# Reading a Charged Patch: A Nanobody on the bS18 Acetyltransferase

The surface in question is built mostly from strands. Acidic side chains crowd its middle, a small greasy patch lies beside them, and two basic residues mark one edge. What should a binder place against such a mixture?

The target is [ribosomal protein bS18]-alanine N-acetyltransferase from Acidobacteriota, an enzyme that acetylates the N-terminal alanine of a ribosomal protein. The binder is a nanobody, numbered here sequentially along its chain. All structures and outcomes below are computed, not measured in a laboratory.

Target sequence: MRPSDLDEVLAIEEASFSVPWSRESFLFELQANPYARNFVMRRGGSVVAFACVWVVDDELKINNIAVGAAVRRKGHGSALLRWILDYGRSVQCTEATLEVRPSNRSARALYAAFGFEVVGRRKGYYRDTHEDAILMAVDL

Starting nanobody: EVQLVESGGGLVQAGGSLGLSCSASGLTFSSYSMGWYRQAPGKQREFVARIRIFGSTNYADTVKGRFTISRDNAKNTVYLQMNSLKPEDTAVYYCSSSNFNLNRYWGQGTLVTVSS

Folding the sequences together gives this model.
């Protein structure tokens, strides 16, 4: 991911989440966060999905992942997640972790299919709905 | 203040067994994934074993079938049973705890020396 991708990334982000990351948040991850690794998936020159992850010690933390609405349910989410987990293995990560809304059933199903298991819960984590965050992890 | 204290290290002959333990304080132990890492002289610290809050376990390929991680939440303690030890297992063994996102804690380490 480069700063020049951000118009397309923000379009996907804003269509995907009720509390989207700002442009400034993406710029911080691209330019100022030494732990950040940020990826785009392209089809025909267009950004169709993206991910923002951290690599800290041996942990791959998936902070944001989204697929464009026009290409959802065509395997792009699975392909991106598989690629990210393989990336984590290539940089010596031994586990991957993420947070997900309980209400996001499709994301939870995707993560479970990749072997993610529930490892905790943070009460009231999401400020817009007061939903808890479900913490999930998988061994790499 | 979180503290992890390893014990049980020592000198053992190849083919022998040794049990390590790690006592945790200053955290809600049952809410943490626990693990063991090791570092041999001149090498990077490497993953050995992990046990998650519901009991699932994972092992490095180099120790599978020889090492067993377990936990006792009532005693705030994680264990590493090491069997069929090899000289290559000689390292400082570190206890680690994680609740994801913010907090990875490390013990001071305990030395295991496996003589031929």
């Amino acid at each position: 991911m480069r700063p020049s991708d951000l118009d397309e990334v923000l379009a996907i982000e804003e269509a995907s989440f009720s509390v989207p990351w700002s442009r400034e948040s993406f710029l911080f991850e691209l330019q100022a966060n030494p732990y950040a690794r940020n990826f785009v998936m392209r089809r025909g020159g267009s950004v169709v999905a993206f991910a923002c992850v951290w690599v800290v010690d041996d942990e791959l933390k998936i902070n944001n992942i989204a697929v464009g609405a026009a290409v959802r349910r065509k395997g792009h989410g699975s392909a991106l997640l598989r690629w990210i987990l393989d990336y984590g293995r290539s940089v010596q990560c031994t586990e991957a972790t993420l947070e997900v809304r309980p209400s996001n059933r499709s994301a939870r199903a995707l993560y479970a299919a990749f072997g993610f298991e529930v490892v905790g819960r943070r009460k009231g984590y999401y400020r817009d709905t007061h939903e808890d965050a479900i913490l999930m992890a998988v061994d790499l | 203040e979180v503290q992890l204290v390893e014990s049980g290290g020592g000198l053992v002959q190849a083919g022998g067994s040794l049990g390590l333990s790690c006592s945790a304080s200053g955290l809600t132990f049952s809410s943490y994934s626990m693990g063991w890492y090791r570092q041999a002289p001149g090498k990077q610290r490497e993953f050995v074993a992990r046990i998650r809050i519901f009991g699932s376990t994972n092992y490095a390929d180099t120790v599978k079938g020889r090492f067993t991680i377990s936990r006792d939440n009532a005693k705030n303690t994680v264990y590493l049973q090491m069997n069929s030890l090899k000289p290559e297992d000689t390292a400082v063994y570190y206890c680690s705890s994680s609740n994801f996102n913010l907090n990875r804690y490390w013990g001071q380490g305990t030395l295991v020396t496996v003589s031929s």

In the starting model, the binder's Arg50 and Arg52, both in CDR2, form salt bridges with target acids: Arg50 with Asp58, Glu95 and Asp139, and Arg52 with Glu95 and Asp139. Arg104 in CDR3 also pairs with Asp58. Ile53 (CDR2) and Phe100 (CDR3) pack on the target's Val119, Ser56 hydrogen-bonds to Glu117, and Asn58 packs on Asp139. At the basic edge, Asn101 hydrogen-bonds to Lys61. This is the first incumbent, and each design below is compared with the incumbent of its moment.

## I53F and N58K

Problem: In CDR2, what happens when Ile53 becomes the aromatic Phe and Asn58 becomes the positively charged Lys?

Solution: Predicted binding is weaker, and the incumbent stays. Ile53 had packed on the target's Val119 and Asn58 on its Asp139, but the model settles on no reliable placement for either replacement. A lysine near an aspartate sounds attractive, so the contacts don't explain the loss, and neither edit can be singled out.

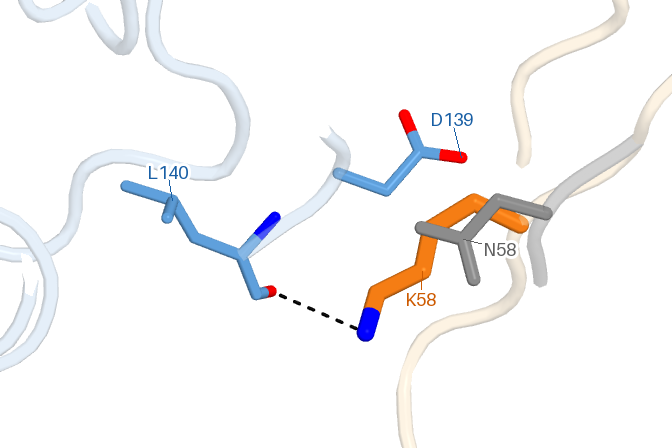
Close-up of N58K with the target's Asp139 and Leu140; the old side chain is gray, the new one orange and the target's residues blue. These views use one predicted model apiece and draw its polar contacts as dashes; the text follows the consensus of the predictions, so the two can differ.

## I53P and N58Y

Problem: The same two CDR2 positions now receive a rigid Pro at 53 and a large, aromatic Tyr at 58. How does the pair fare?

Solution: This design is predicted to boost binding and becomes the incumbent, carrying both edits forward. Pro53 keeps only a marginal touch on the target's Val119, where Ile53 had packed, but the neighboring Phe54 now packs there. Tyr58 still packs on Asp139 and adds a side-chain hydrogen bond to the backbone of Leu140. These new contacts may account for the gain, though the edits are not separated.

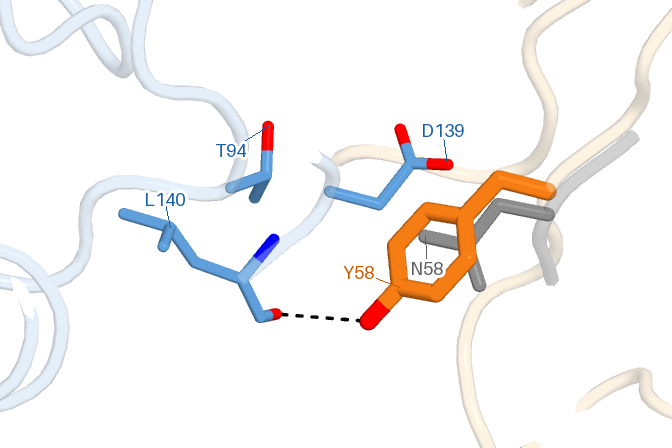
Close-up of N58Y with the target's Thr94, Asp139 and Leu140.

## Y58S

Problem: What if Tyr58, in CDR2, is cut down to the small, polar Ser?

Solution: The edit is computed to be favorable, so Ser58 joins Pro53 in the new incumbent. The hydrogen bond to the backbone of the target's Leu140 disappears, but Ser58 still packs on Asp139 and now hydrogen-bonds to it as well. A likely reason is that a small hydroxyl side chain can meet the acid directly without needing bulk.

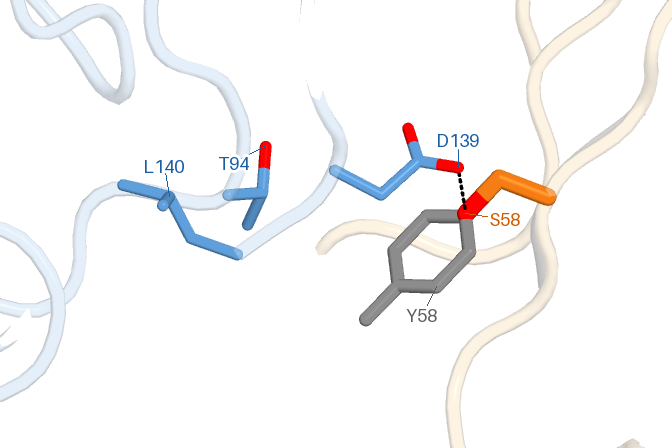
Close-up of Y58S with the target's Thr94, Asp139 and Leu140.

## R50H and F100I

Problem: Arg50 in CDR2 becomes His, a smaller and more weakly basic residue, while Phe100 in CDR3 becomes the aliphatic Ile. Can the interface absorb both?

Solution: Predicted binding is much weaker, and the incumbent stays. Arg50 had formed salt bridges with the target's Glu95 and Asp139 and hydrogen bonds to Thr94; Phe100 had packed on Val119, with its backbone bonded to Arg122. The model places neither new residue with confidence. Weaker charge facing the acids may contribute, but the two edits share the result.

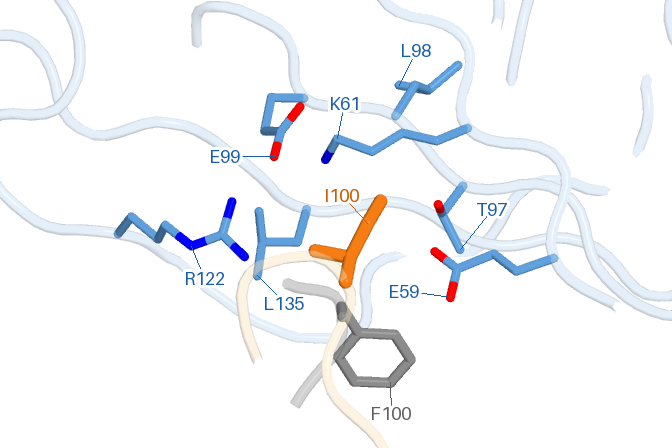
Close-up of F100I laid onto the earlier design's pose, with the target's Glu59, Lys61, Thr97, Leu98, Glu99, Arg122 and Leu135.

## R50N

Problem: Now Arg50 changes alone, to Asn. Is a polar but uncharged side chain enough here?

Solution: It scores far below the incumbent in the predictions, and the edit is dropped. Arg50's salt bridges with the target's Glu95 and Asp139, and its bonds to Thr94, have no dependable counterpart in the new model. With nothing else altered, the loss belongs to this position. Asn's missing positive charge is the probable cause.

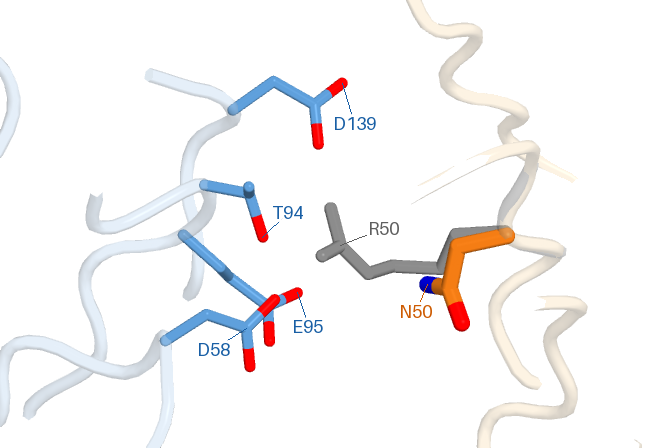
Close-up of R50N laid onto the earlier design's pose, with the target's Asp58, Thr94, Glu95 and Asp139.

## R52A and F100I

Problem: Arg52, the other CDR2 arginine, is trimmed to Ala, and Phe100 again becomes Ile. What does the pair do?

Solution: The design is predicted to diminish binding severely, so the incumbent holds. Its Arg52 bridges the target's Glu95, Glu117 and Asp139 and packs on Ala137, while Phe100 packs on Val119. Neither substitute has a trustworthy position. Ala cannot carry the charge that pairs with those acids, which plausibly hurts, but the share owed to F100I remains unknown.

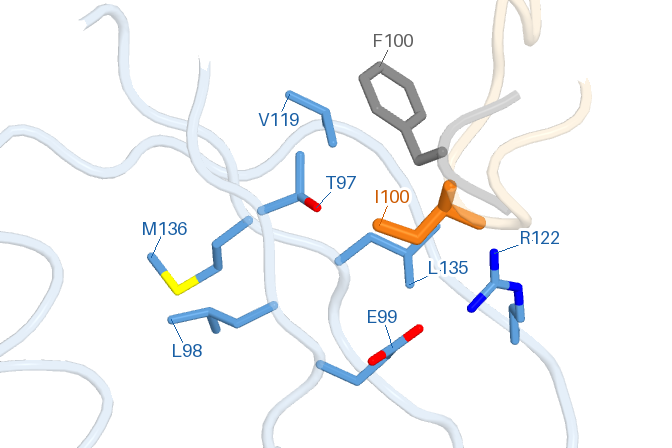
Close-up of F100I laid onto the earlier design's pose, with the target's Thr97, Leu98, Glu99, Val119, Arg122, Leu135 and Met136.

## R50L and L102I

Problem: Arg50 becomes the greasy Leu, and Leu102 in CDR3 becomes its isomer Ile. Does oil suit position 50?

Solution: Computed to be strongly unfavorable, this pair is not kept. Arg50's salt bridges with the target's Glu95 and Asp139 are replaced by a side chain with no charge to offer. Leu102 had packed on Trp54, Val56 and Glu59, and the model leaves Ile102 unresolved too. Losing the charge at 50 is a reasonable explanation, but L102I is never tested alone.

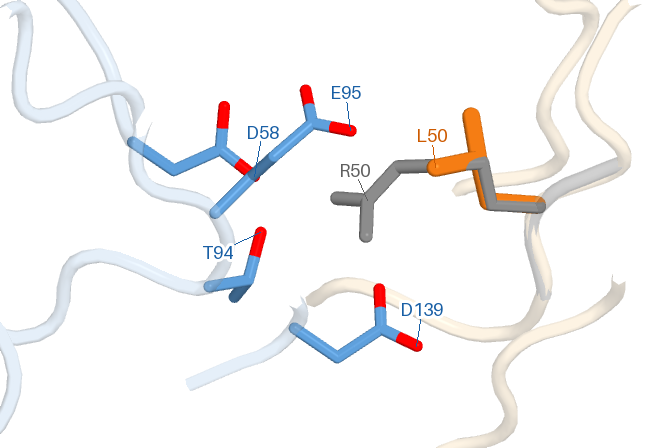
Close-up of R50L laid onto the earlier design's pose, with the target's Asp58, Thr94, Glu95 and Asp139.

## R50H and F54L

Problem: His returns at position 50, this time with Phe54, also in CDR2, changed to the smaller, non-aromatic Leu. What changes?

Solution: Predicted binding again falls far short of the incumbent, which stays. Arg50 had its usual bridges to the target's Glu95 and Asp139, and Phe54 packed on Val118 and Val119. The model offers no firm view of either new side chain. His50's weaker basicity may be part of the trouble, but this design alone cannot divide the blame.

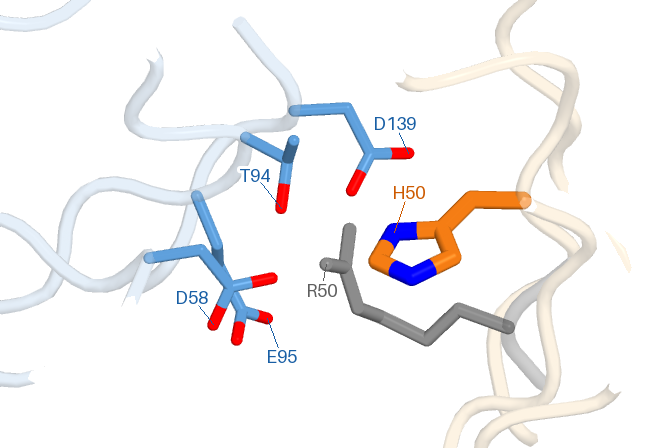
Close-up of R50H with the target's Asp58, Thr94, Glu95 and Asp139.

## R50K and T57N

Problem: Lys preserves the positive charge at position 50, while nearby Thr57 becomes Asn. Is charge all that matters?

Solution: This design scores far below the incumbent by prediction, and neither edit is kept. Arg50's bonds to the target's Thr94 and its bridges to Glu95 and Asp139 give way to an uncertain placement, as does Thr57's faint touch on Asp139. Charge alone may not replace what arginine does here, although T57N clouds that reading.

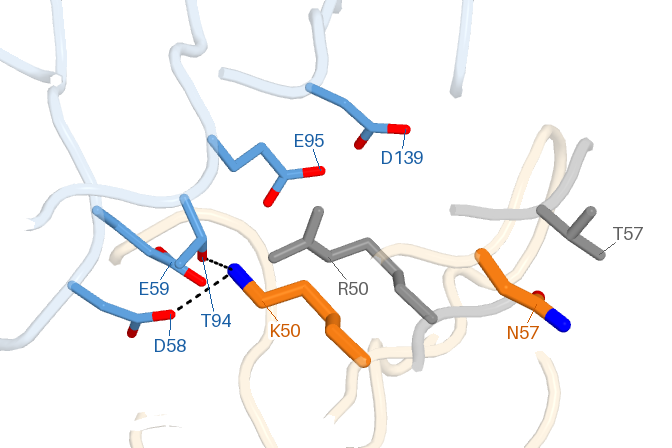
Close-up of R50K and T57N with the target's Asp58, Glu59, Thr94, Glu95 and Asp139.

## N101D

Problem: In CDR3, near the basic edge of the target, neutral Asn101 becomes negatively charged Asp. What does the added charge buy?

Solution: Predicted binding is essentially unchanged, and the incumbent stays. Asn101's hydrogen bond to the target's Arg122 becomes salt bridges with Lys61 and Arg122, and the binder's Arg52 newly packs on Val119. Opposite charges suit each other, yet these extra contacts bring no clear predicted gain.

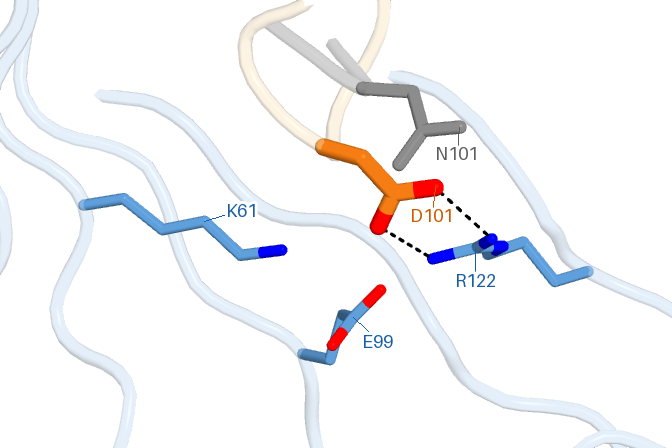
Close-up of N101D with the target's Lys61, Glu99 and Arg122.

## S56T and T57K

Problem: Two neighbors in CDR2 change: Ser56 gains a methyl group as Thr, and Thr57 becomes a charged Lys. Do they help?

Solution: The pair is computed to be unfavorable and is left behind. Thr56 keeps the hydrogen bond to the target's Glu117 that Ser56 had, while Lys57 finds no lasting partner. Elsewhere, the binder's Arg52 loses its salt bridge with Glu117. That loss fits the weaker prediction, but which edit causes it is not shown.

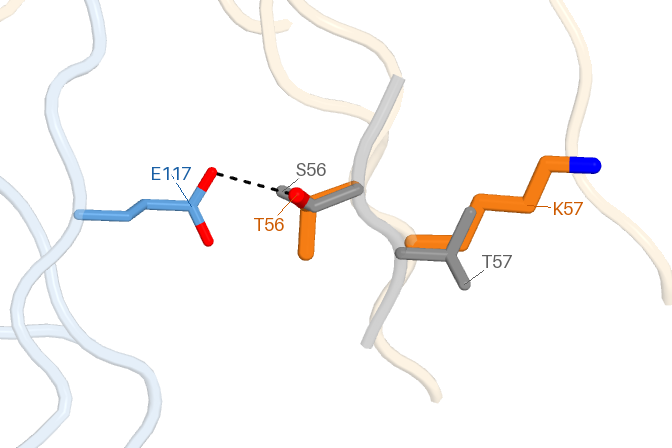
Close-up of S56T and T57K with the target's Glu117.

## R52D and F100L

Problem: Arg52 has its charge reversed to Asp, and Phe100 becomes Leu. How does the acidic patch respond?

Solution: Predicted binding is far weaker, so the incumbent remains. Arg52 had bridged the target's Glu95, Glu117 and Asp139; a negative side chain would be expected to repel those same acids. Phe100's packing on Val119 is also in doubt, with both replacements poorly defined in the model. Since the edits arrive together, F100L's part cannot be judged.

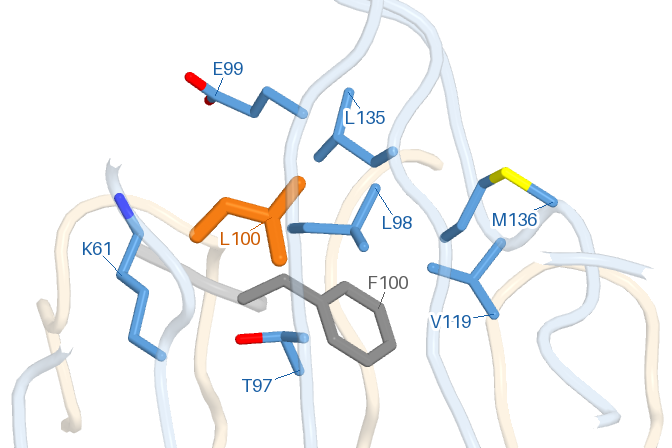
Close-up of F100L with the target's Lys61, Thr97, Leu98, Glu99, Val119, Leu135 and Met136.

## S56Y and S58K

Problem: Two small CDR2 serines grow: Ser56 into aromatic Tyr, Ser58 into long, charged Lys. Is there a place for them?

Solution: The design is predicted to diminish binding by a wide margin, and both serines stay. Ser56 had hydrogen-bonded to the target's Glu117, and Ser58 to Asp139. Neither larger side chain is given a believable position. Added bulk may be poorly tolerated by this pair of sites, but the contacts don't settle which edit matters more.

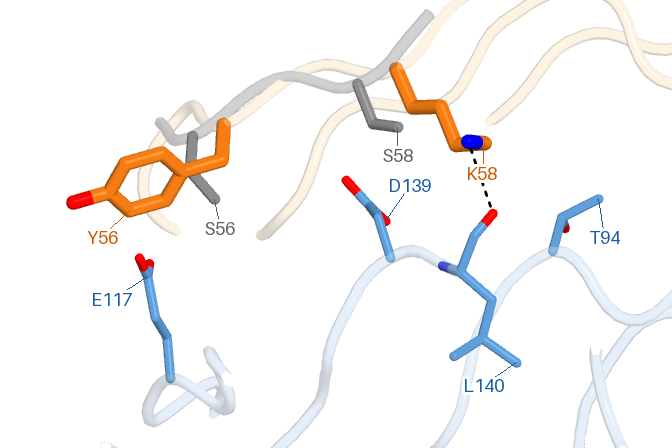
Close-up of S58K and S56Y with the target's Thr94, Glu117, Asp139 and Leu140.

## R52K

Problem: Arg52 changes by itself to Lys, keeping its positive charge. Are the two basic residues interchangeable?

Solution: Predicted binding is weaker, though the drop is smaller than in the designs that put Ala or Asp here alongside a change at 100. Lys52 still bridges the target's Glu117 and Asp139, and packs on Glu117 and Val119, but it loses the bridge to Glu95 and the packing on Ala137. Retained charge probably softens the loss without matching arginine, and the incumbent stays.

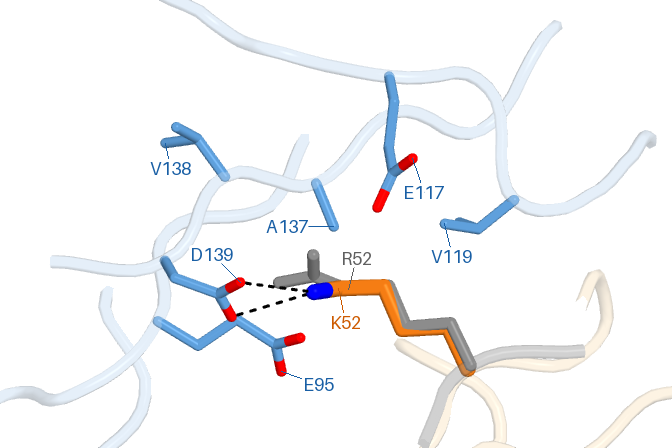
Close-up of R52K with the target's Glu95, Glu117, Val119, Ala137, Val138 and Asp139.

## F54L and N101D

Problem: Phe54 in CDR2 becomes Leu while Asn101 in CDR3 becomes Asp. Where does this combination land?

Solution: It is predicted to score level with the incumbent, which is retained. Leu54 packs on the target's Val119 but no longer on Val118, and Asp101 bridges Arg122. Other contacts trade places: Ser98 bonds to Glu59 and Phe100 packs on Thr97, while Arg52 and Ser56 both let go of Glu117 and Phe100's backbone lets go of Arg122. Gains and losses may simply offset each other.

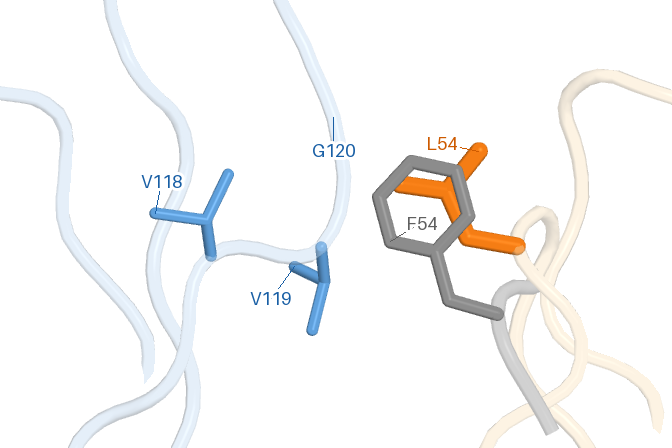
Close-up of F54L with the target's Val118, Val119 and Gly120.

## F54K

Problem: Suppose Phe54 alone becomes Lys, exchanging an aromatic ring for a flexible charged chain. What follows?

Solution: The edit is computed to be unfavorable and is not carried forward. Phe54 had packed on the target's Val118 and Val119; Lys54 only grazes Val118, and the binder's Arg52 loses its bridge to Glu117. The likely reason is that a charged side chain is a poor match for a pair of valines.

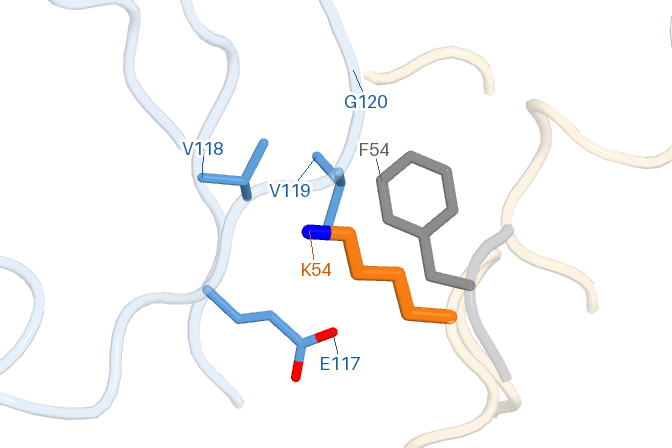
Close-up of F54K with the target's Glu117, Val118, Val119 and Gly120.

## P53L and N101D

Problem: Pro53 in CDR2 becomes the greasy Leu, and Asn101 becomes Asp once more. What does this pairing do?

Solution: Predicted binding is stronger, and the design becomes the incumbent with both edits. Pro53 had scarcely met the target's Val119; Leu53 shares a backbone-to-backbone hydrogen bond with it and packs on Gly120, and Phe54 gains a similar backbone bond to Val119. Asp101 bridges Lys61 and Arg122, despite sitting near the like-charged Glu99. Arg52 and Ser56 lose their contacts with Glu117, and Phe100's backbone loses Arg122. Because N101D alone changed little, Leu53 probably supplies much of the gain, though the two may act together.

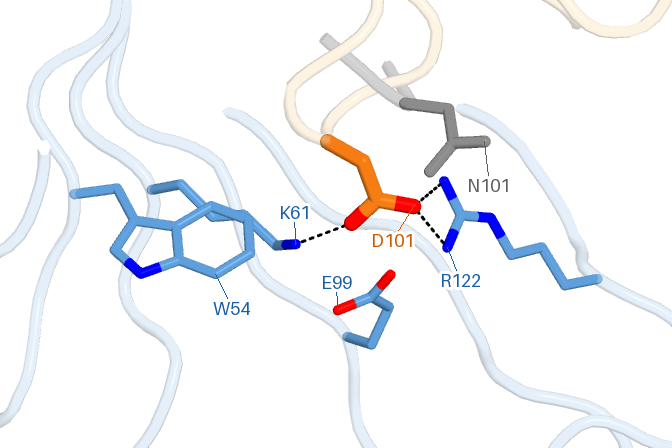
Close-up of N101D with the target's Trp54, Lys61, Glu99 and Arg122.

## What this target wants from a binder

With the series complete, the overall best is this last incumbent. It differs from the start by I53L, N58S and N101D, and its predicted binding is far stronger.

Final nanobody: EVQLVESGGGLVQAGGSLGLSCSASGLTFSSYSMGWYRQAPGKQREFVARIRLFGSTSYADTVKGRFTISRDNAKNTVYLQMNSLKPEDTAVYYCSSSNFDLNRYWGQGTLVTVSS

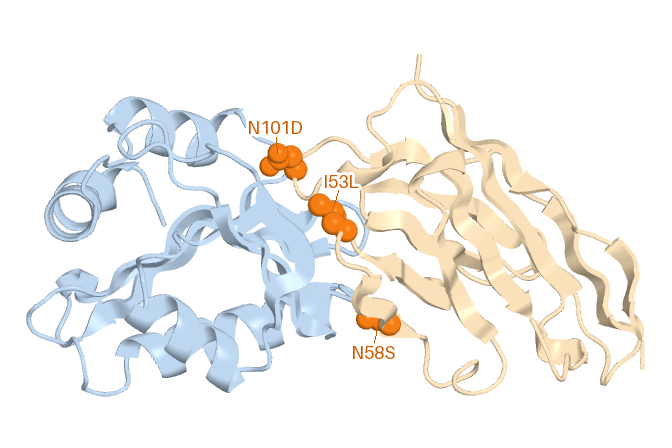
The whole final complex, with the target pale blue, the binder pale orange and the side chains that differ from the start shown as orange spheres.

The predictions favor arginine at binder positions 50 and 52, facing the target's Glu95 and Asp139. At 50, Asn alone is very costly, and His, Leu and Lys all fail in pairs. At 52, even Lys alone is weaker. Avoid neutral or acidic side chains at both.

Beside them, the valine patch favors a greasy residue at 54: Lys is unfavorable, while Leu holds level when joined by N101D. Leu at 53 looks best, with some doubt because it arrived with Asp101. Position 58 favors a small polar Ser that can bond to Asp139, and Lys there falls short in both pairings.

At the basic edge, Asp101 finds opposite charges in Lys61 and Arg122, but is neutral by itself. Keeping Phe100, Leu102, Ser56 and Thr57 is the cautious choice, since their replacements appear only in weaker pairs and their own effects remain unresolved.